# Fitting a minibinder to a nucleotidyltransferase domain

The surface covered by this 82-residue minibinder spans strands, helices and loops of a nucleotidyltransferase domain-containing protein from a Planctomycetota bacterium. It combines hydrophobic side chains with acidic and basic ones. All structures and binding effects here are computational predictions, with no experimental measurement behind them.

Target: MYMKEFSTELLNEITKRLAESIHPERIYLFGSHAAGNADDDSDVDLLAVVPDTDRSTREIAIEGRSSLSDFLISFDLIVCTKSQFDRYVDVKNTIMNEVLCDGRLVYGS

Starting binder: MEAKEIIKLYFKLRLNQSPDEELPFEIEFLPGGYIKLKLPSGESVTVFLGKDYEKLNDETLREMKKAYREMKRFLEEVEARR

Folding the sequences together gives this model.
Amino acid sequence: MYMKEFSTELLNEITKRLAESIHPERIYLFGSHAAGNADDDSDVDLLAVVPDTDRSTREIAIEGRSSLSDFLISFDLIVCTKSQFDRYVDVKNTIMNEVLCDGRLVYGS
Amino acid sequence: MEAKEIIKLYFKLRLNQSPDEELPFEIEFLPGGYIKLKLPSGESVTVFLGKDYEKLNDETLREMKKAYREMKRFLEEVEARR
């Protein structure tokens, strides 16, 4: 599937593939696309919160990125466990805090 | 949390590492507002964050995103050579 621009359809397909691939509890969109000030060169910034696990979040992120490999749009995927997210969510200037304050929940609860 | 710790956490997360996992690379803060990402092989890349990076102002946060993209390109180039 080759989608060349950010859209609601693209976001829905991304979240569906990630949900099926890495089974997150929730996914946030953050960064410029969430704030509504994205330009043509902006990456799609996503953070997936997964259940606590002994698996490496780096390995989980690789699986998630692999499920999206046929898209032409540049995106970044961050994967963290629930415990990792909660540990830093109240720390100003971290990605977790940015996600909480300025992000948009696009999957799960 | 100190600014340098927040900056390290940012690069850990953006480069798809857990905050709790051992890093496959070292991040070193250099004079003049630079940081260096260094691999165990000795290969490295140096990028600019700004002289006032410890303030974590909007300029620094933008420079961190640019530095991440440069580090990512560096890591991809190293991987392609293996």
């Amino acid at each position: 599937m080759y989608m060349k621009e950010f859209s609601t359809e693209l976001l829905n397909e991304i979240t569906k593939r990630l949900a099926e691939s890495i089974h997150p509890e929730r996914i946030y969109l953050f960064g410029s696309h969430a704030a509504g000030n994205a330009d043509d060169d902006s990456d799609v910034d996503l953070l997936a919160v997964v259940p606590d696990t002994d698996r490496s979040t780096r390995e989980i992120a690789i699986e998630g990125r692999s499920s999206l490999s046929d898209f032409l749009i540049s995106f970044d995927l961050i994967v963290c466990t629930k415990s990792q997210f909660d540990r830093y969510v109240d720390v100003k200037n971290t990605i977790m805090n940015e996600v909480l304050c300025d992000g948009r929940l696009v999957y799960g609860s | 949390m100190e600014a340098k710790e927040i900056i390290k956490l940012y690069f850990k997360l953006r480069l798809n590492q857990s905050p709790d996992e051992e890093l496959p690379f070292e991040i070193e803060f250099l004079p003049g507002g630079y940081i260096k990402l260094k691999l165990p092989s000795g290969e490295s890349v140096t990028v600019f964050l700004g002289k006032d990076y410890e303030k974590l102002n909007d300029e620094t946060l933008r420079e961190m995103k640019k530095a991440y993209r440069e580090m990512k390109r560096f890591l991809e180039e190293v991987e392609a050579r293996r």

Each variant is made from, and compared with, the best design so far: the incumbent. Mutations are always in the binder.

## 1. Positions 10, 56 and 69

Leucine in place of Tyr10, glutamine in place of Leu56 and phenylalanine in place of Arg69 score far below the starting design. The original residues pack against the target's Ile95 and Asn93 and form a salt bridge with its Asp43, respectively. The variant has no reliably modelled binding mode, so the cause cannot be traced.

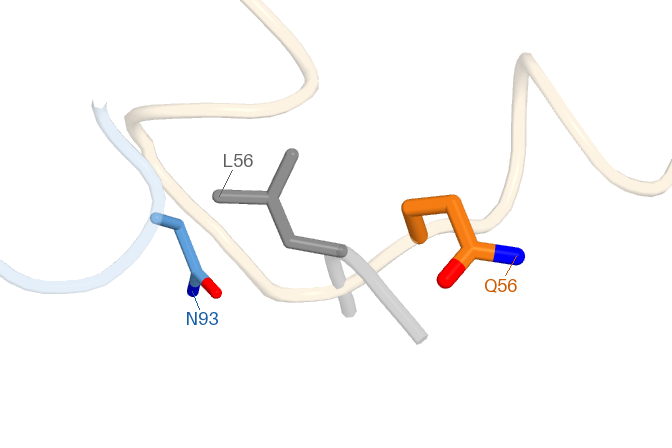
Glutamine in place of Leu56, overlaid on the earlier pose by the target's Asn93, with the old side chain gray, the new one orange and the target blue. Dashes in these pictures mark polar contacts in a single prediction; the discussion ignores those that don't recur across predictions.

## 2. Positions 20, 21 and 69

Glycine in place of Asp20, valine in place of Glu21 and serine in place of Arg69 leave the score essentially level, and the incumbent stays. Salt bridges to the target's Arg87, Asp43 and Asp45 disappear. The binder shifts, however, and its Asn16 and Leu23 engage the target's Arg58, which may compensate.

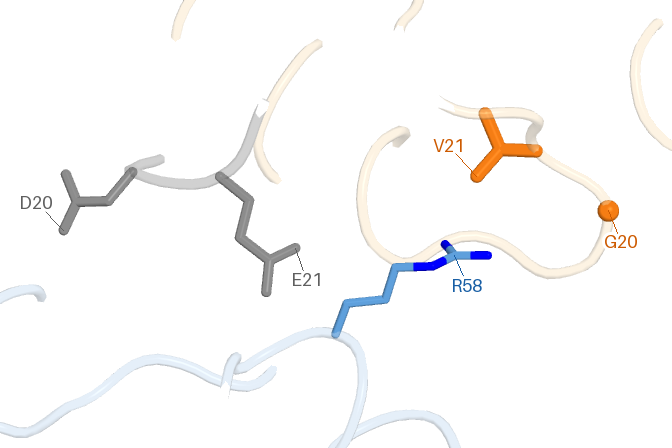
Glycine in place of Asp20 and valine in place of Glu21 near the target's Arg58, with the old binder overlaid on the new pose.

## 3. Positions 10 and 16

Methionine in place of both Tyr10 and Asn16 brings a large predicted loss. Tyr10 rests on the target's Ile95 and Asn16 on its Ala61. A flexible chain may be a poor substitute for either a flat ring or a compact amide, but the variant's placement is too uncertain to tell.

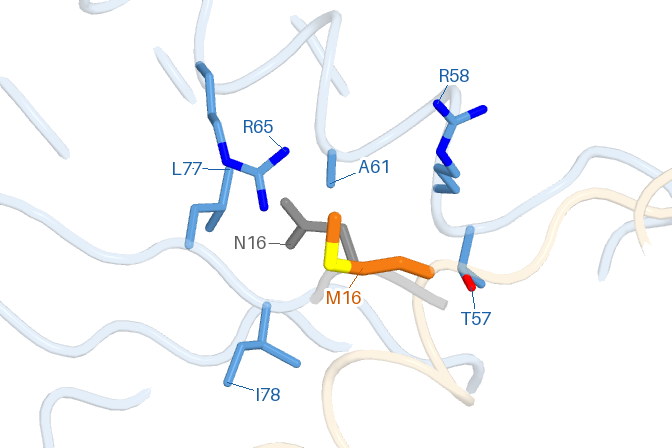
Methionine in place of Asn16, near the target's Arg58, Ala61 and Leu77.

## 4. Positions 14 and 18

With tyrosine in place of Arg14 and glutamine in place of Ser18, the variant scores far below the incumbent. No dependable pose emerges. Ser18 hydrogen-bonds to the target's Gln84, while Arg14 both packs against its Phe30 and Ile95 and pairs with its Asp45 and Asp76. Tyrosine offers packing surface but no charge, a plausible source of the loss.

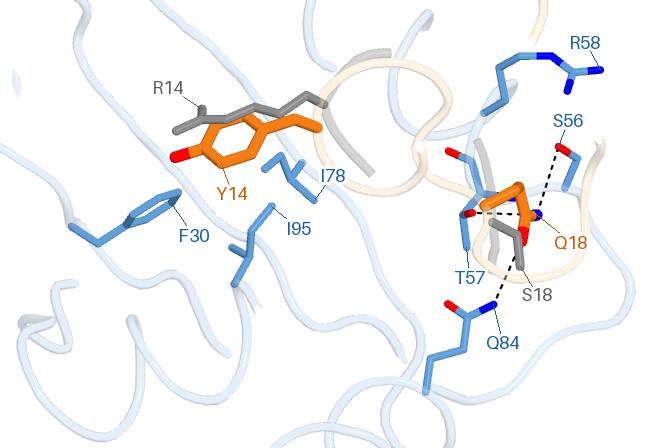
Tyrosine in place of Arg14 and glutamine in place of Ser18, with the target's Phe30, Gln84 and Ile95.

## 5. Positions 6 and 68

Leucine in place of both Ile6 and Tyr68 gives a clear predicted loss. Position 6 still meets the target's Asn93. Leu68, lacking a hydroxyl, cannot repeat tyrosine's hydrogen bond to the target's Asp76 and only grazes it, making this the likelier cause.

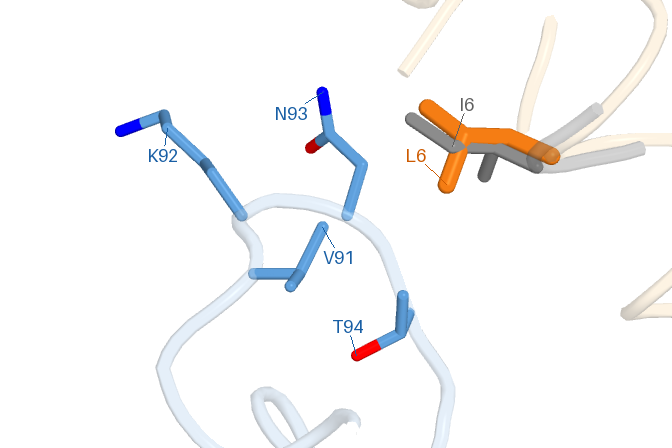
Leucine in place of Ile6, beside the target's Asn93 and Thr94.

## 6. Positions 18, 56 and 68

Valine in place of both Ser18 and Leu56, with phenylalanine in place of Tyr68, scores far below the incumbent. The mutations remove the hydroxyls that bond to the target's Gln84 and Asp76 and shorten the side chain lying against its Asn93. The model finds no convincing pose, leaving their separate effects unknown.

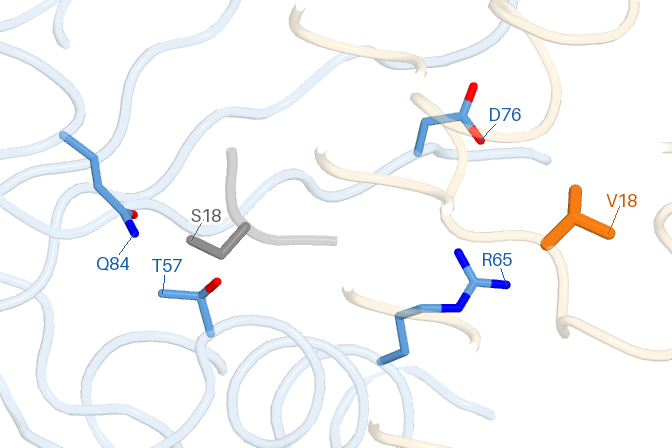
Valine in place of Ser18, overlaid on the earlier pose, with the target's Thr57 and Gln84.

## 7. Positions 17 and 65

Isoleucine in place of Gln17 and arginine in place of Lys65 yield a predicted gain, and this variant becomes the incumbent. Ile17, like the glutamine, only brushes the target. The binder's Arg65 keeps the salt bridge to the target's Asp45, using a guanidinium group well suited to carboxylates. The binder's Asn16 also gains hydrogen bonds to the backbone of the target's Leu77 and Val79. Better anchoring may explain the gain, though neither mutation can be credited alone.

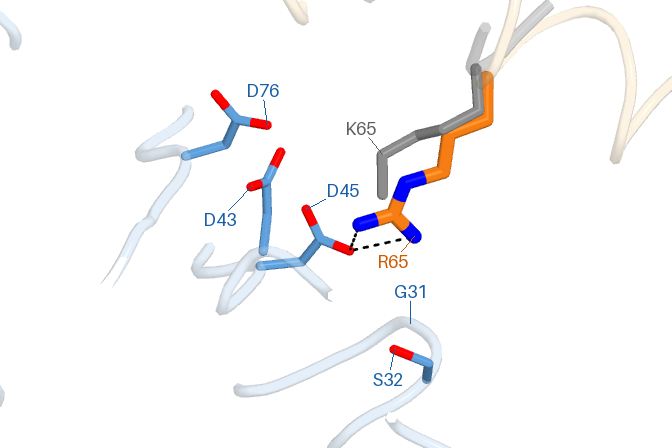
Arginine in place of Lys65, near the target's Asp43, Asp45 and Asp76.

## 8. Positions 6, 13 and 79

Valine in place of Ile6, methionine in place of Leu13 and alanine in place of Glu79 produce no clear predicted change, so none is kept. Val6 still touches the target's Asn93, Met13 meets its Ile78 and Met96 but not Ile95, and position 79 stays out of contact. New hydrogen bonds from the binder's backbone to Asn93 may offset lost salt bridges to the target's Asp43 and Asp45.

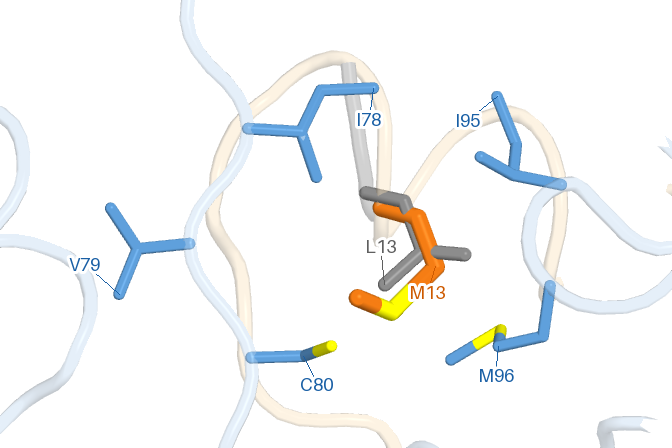
Methionine in place of Leu13, among the target's Ile78, Cys80, Ile95 and Met96.

## 9. Positions 16 and 68

A large predicted loss follows from alanine in place of both Asn16 and Tyr68, and the pose becomes unreliable. A methyl group can reproduce neither Asn16's hydrogen bonds to the target's backbone at Leu77 and Val79 nor Tyr68's bond to its Asp76. Either or both may matter.

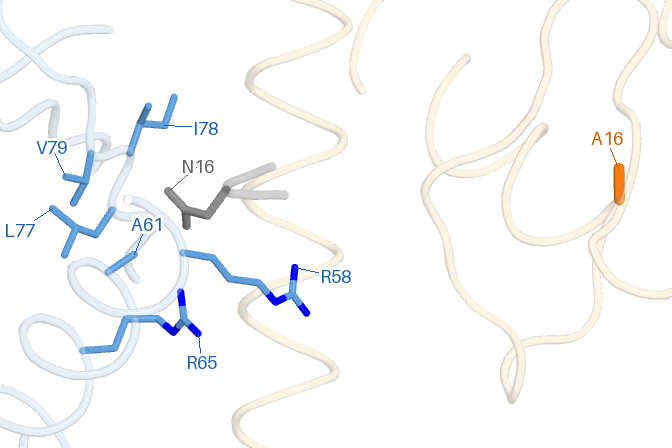
Alanine in place of Asn16, overlaid on the earlier pose by the target's Ala61, Leu77 and Val79.

## 10. Positions 9 and 69

Methionine in place of Leu9 and alanine in place of Arg69 score far below the incumbent. Met9 still packs against the target's Tyr88 and Thr94, but the binder's Leu13 loses the target's Ile78, and the salt bridge to its Asp43 goes. Variant 2 gave up that bridge at no net cost, so disturbed packing may be the larger problem.

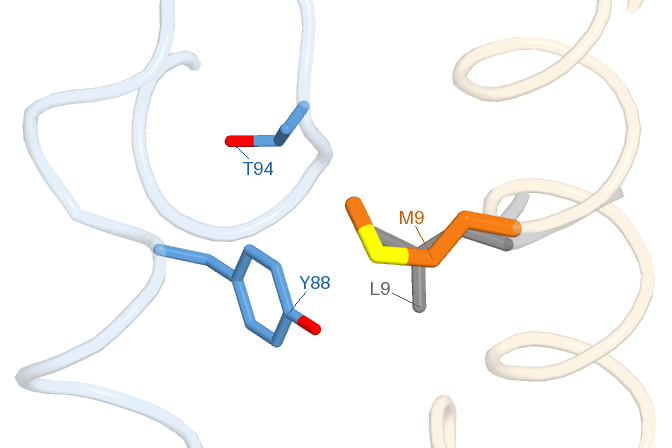
Methionine in place of Leu9, beside the target's Tyr88 and Thr94.

## 11. Positions 13, 38 and 63

Methionine in place of Leu13, arginine in place of Lys38 and asparagine in place of Glu63 score above the incumbent, and all three are carried forward. Positions 38 and 63 make no lasting target contact. Met13 retains leucine's partners, the target's Ile78, Ile95 and Met96, and reaches its Cys80 too. The binder's Ile6 and Leu9 add packing against the target's Thr94 and Met96, respectively. The longer chain seems to fill this hydrophobic patch better, but it brought no gain in variant 8, so the accompanying mutations matter.

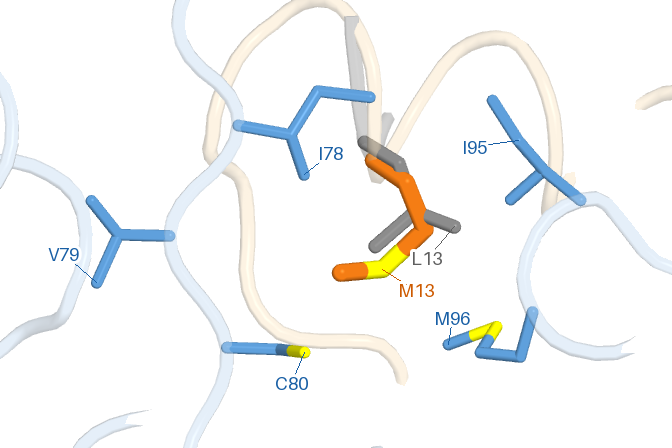
Methionine in place of Leu13, with the target's Ile78, Cys80, Ile95 and Met96.

## 12. Positions 6, 10 and 72

Phenylalanine in place of Ile6, tryptophan in place of Tyr10 and glutamate in place of Lys72 cause a large predicted loss. The bigger rings keep their partners, but the binder's Met1 loses the target's Tyr88 and Val91, and Leu9 loses its Thr94, suggesting a displaced first helix. Glu72 also turns a salt bridge with the target's Asp76 into a likely repulsion.

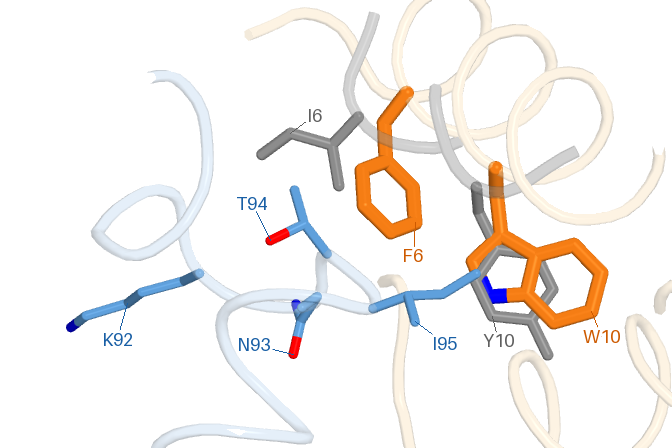
Phenylalanine in place of Ile6 and tryptophan in place of Tyr10, along the target's Asn93, Thr94 and Ile95.

## 13. Positions 19, 57 and 65

The variant with phenylalanine in place of Pro19, serine in place of Asn57 and lysine in place of Arg65 scores below the incumbent. Phe19 still packs against the target's Gln84 and Tyr88, Lys65 still pairs with its Asp45, and position 57 stays clear. Yet the binder's Asn16 loses its bond to the target's Val79, and Asp20 its bridge to the target's Arg87. Proline's rigidity may help position this binder loop.

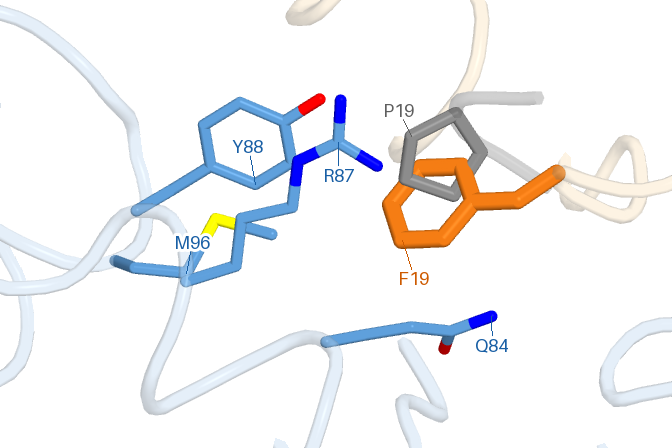
Phenylalanine in place of Pro19, near the target's Gln84, Arg87 and Tyr88.

## 14. Positions 17, 43 and 79

Valine in place of Ile17, aspartate in place of Glu43 and alanine in place of Glu79 score about even with the incumbent, which remains. None of these positions holds a steady target contact before or after. The binder's Arg65 picks up the target's Glu98 and Tyr68 regains its bond to the target's Asp76, without evident benefit.

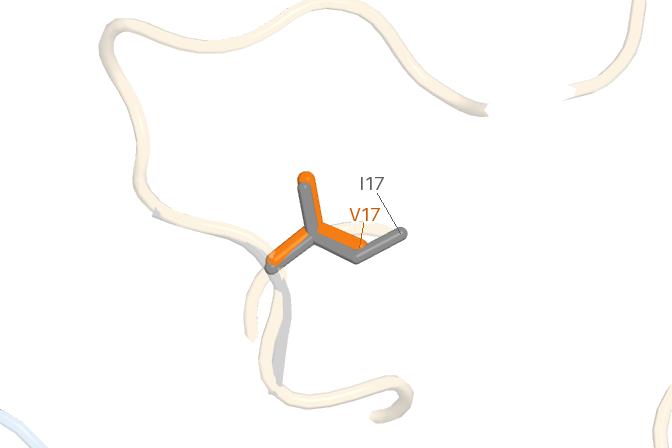
Valine in place of Ile17, with no target residue close enough to draw.

## 15. Positions 9, 19 and 65

Asparagine in place of Leu9, glutamine in place of Pro19 and alanine in place of Arg65 amount to a large predicted loss. No trustworthy pose remains. Polar amides probably suit the packing around the target's Tyr88 poorly, and alanine has no charge to offer its Asp45.

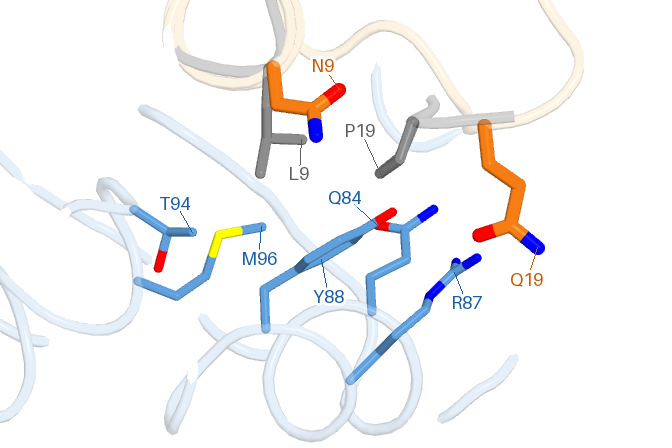
Glutamine in place of Pro19 and asparagine in place of Leu9, overlaid on the earlier pose by the target's Gln84, Tyr88 and Met96.

## 16. Positions 19, 20 and 68

With phenylalanine in place of Pro19, glutamate in place of Asp20 and tryptophan in place of Tyr68, the score falls far below the incumbent's. Phe19 keeps proline's partners, and Trp68 hydrogen-bonds to the target's Asp76, which tyrosine now only skims. But Glu20 misses the target's Arg87 despite its unchanged charge, and the binder's Ile6 and Leu9 leave the target's Thr94. The added bulk may unseat the first helix.

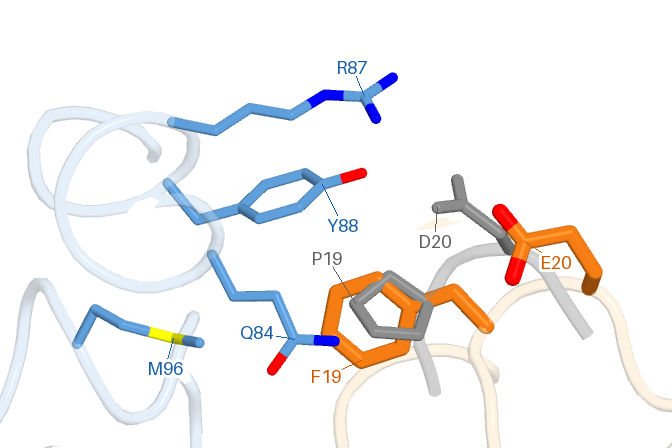
Phenylalanine in place of Pro19 and glutamate in place of Asp20, near the target's Gln84, Arg87 and Tyr88.

## 17. Positions 9, 10 and 65

Asparagine in place of Leu9, histidine in place of Tyr10 and glutamate in place of Arg65 score far below the incumbent. The binding mode is unresolved. Plausibly, the more polar side chains cover the target's Tyr88, Ile95 and Met96 poorly, while glutamate repels its Asp45.

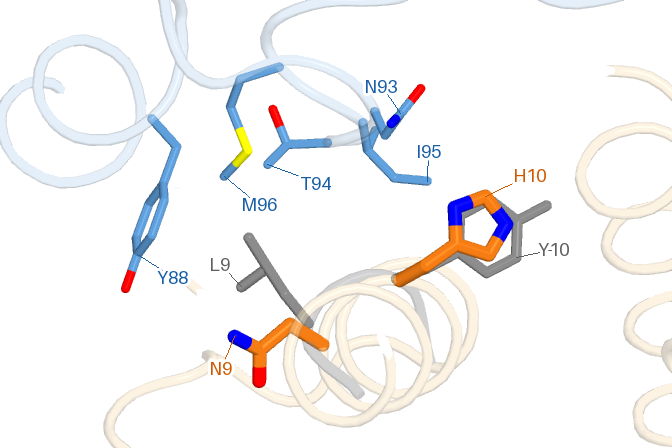
Asparagine in place of Leu9 and histidine in place of Tyr10, with the target's Tyr88, Ile95 and Met96.

## 18. Positions 10, 14 and 65

Phenylalanine in place of Tyr10, aspartate in place of Arg14 and tyrosine in place of Arg65 lead to a large predicted loss. Phe10 preserves packing against the target's Ile95. Asp14, though, sets a negative charge beside the target's Asp76, and Tyr65 makes no stable contact. Stripping both arginines from this acidic patch is the likeliest explanation.

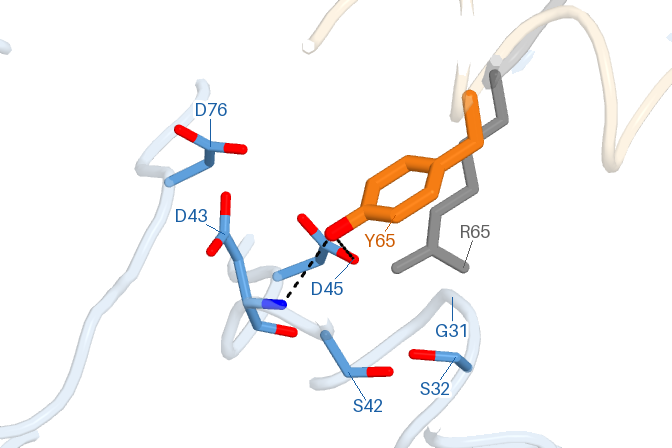
Tyrosine in place of Arg65, near the target's Asp43, Asp45 and Asp76.

## What this target wants from a binder

The best design is variant 11, which scores above the start and has a confidently predicted interface. It carries methionine in place of Leu13, isoleucine in place of Gln17, arginine in place of both Lys38 and Lys65, and asparagine in place of Glu63.

Final binder: MEAKEIIKLYFKMRLNISPDEELPFEIEFLPGGYIKLRLPSGESVTVFLGKDYEKLNDETLRNMRKAYREMKRFLEEVEARR

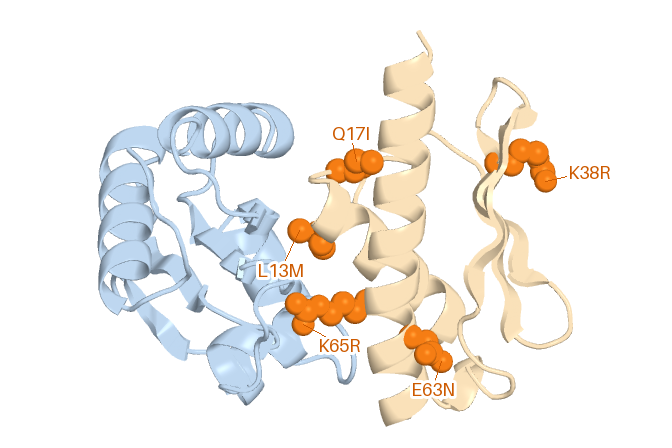
The final complex, with the target pale blue, the binder pale orange and side chains that differ from the start as orange spheres.

Because mutations always come in groups, preferences at single positions are inferences. The predictions favor a largely hydrophobic first helix: the binder's Ile6, Leu9, Tyr10 and Met13 cover the target's Ile78, Cys80, Tyr88 and the stretch from Asn93 to Met96, flanked by the binder's Met1 and Leu56.

They also favor positive charge facing the target's Asp45 and Asp76, supplied by the binder's Arg14, Arg65 and Lys72. The bridge to the target's Asp43 appears dispensable. In the binder's loop, the preferred residues are Asn16 for hydrogen bonds to the target's backbone, compact Pro19 against its Gln84 and Tyr88, and Asp20 opposite its Arg87.

The predictions argue against acidic residues at binder positions 14, 65 and 72, a polar residue at 9, and bulkier rings at 6, 10 and 19. Tyr68 is also best retained: its contact is marginal in the final model, yet every variant that replaces it scores lower.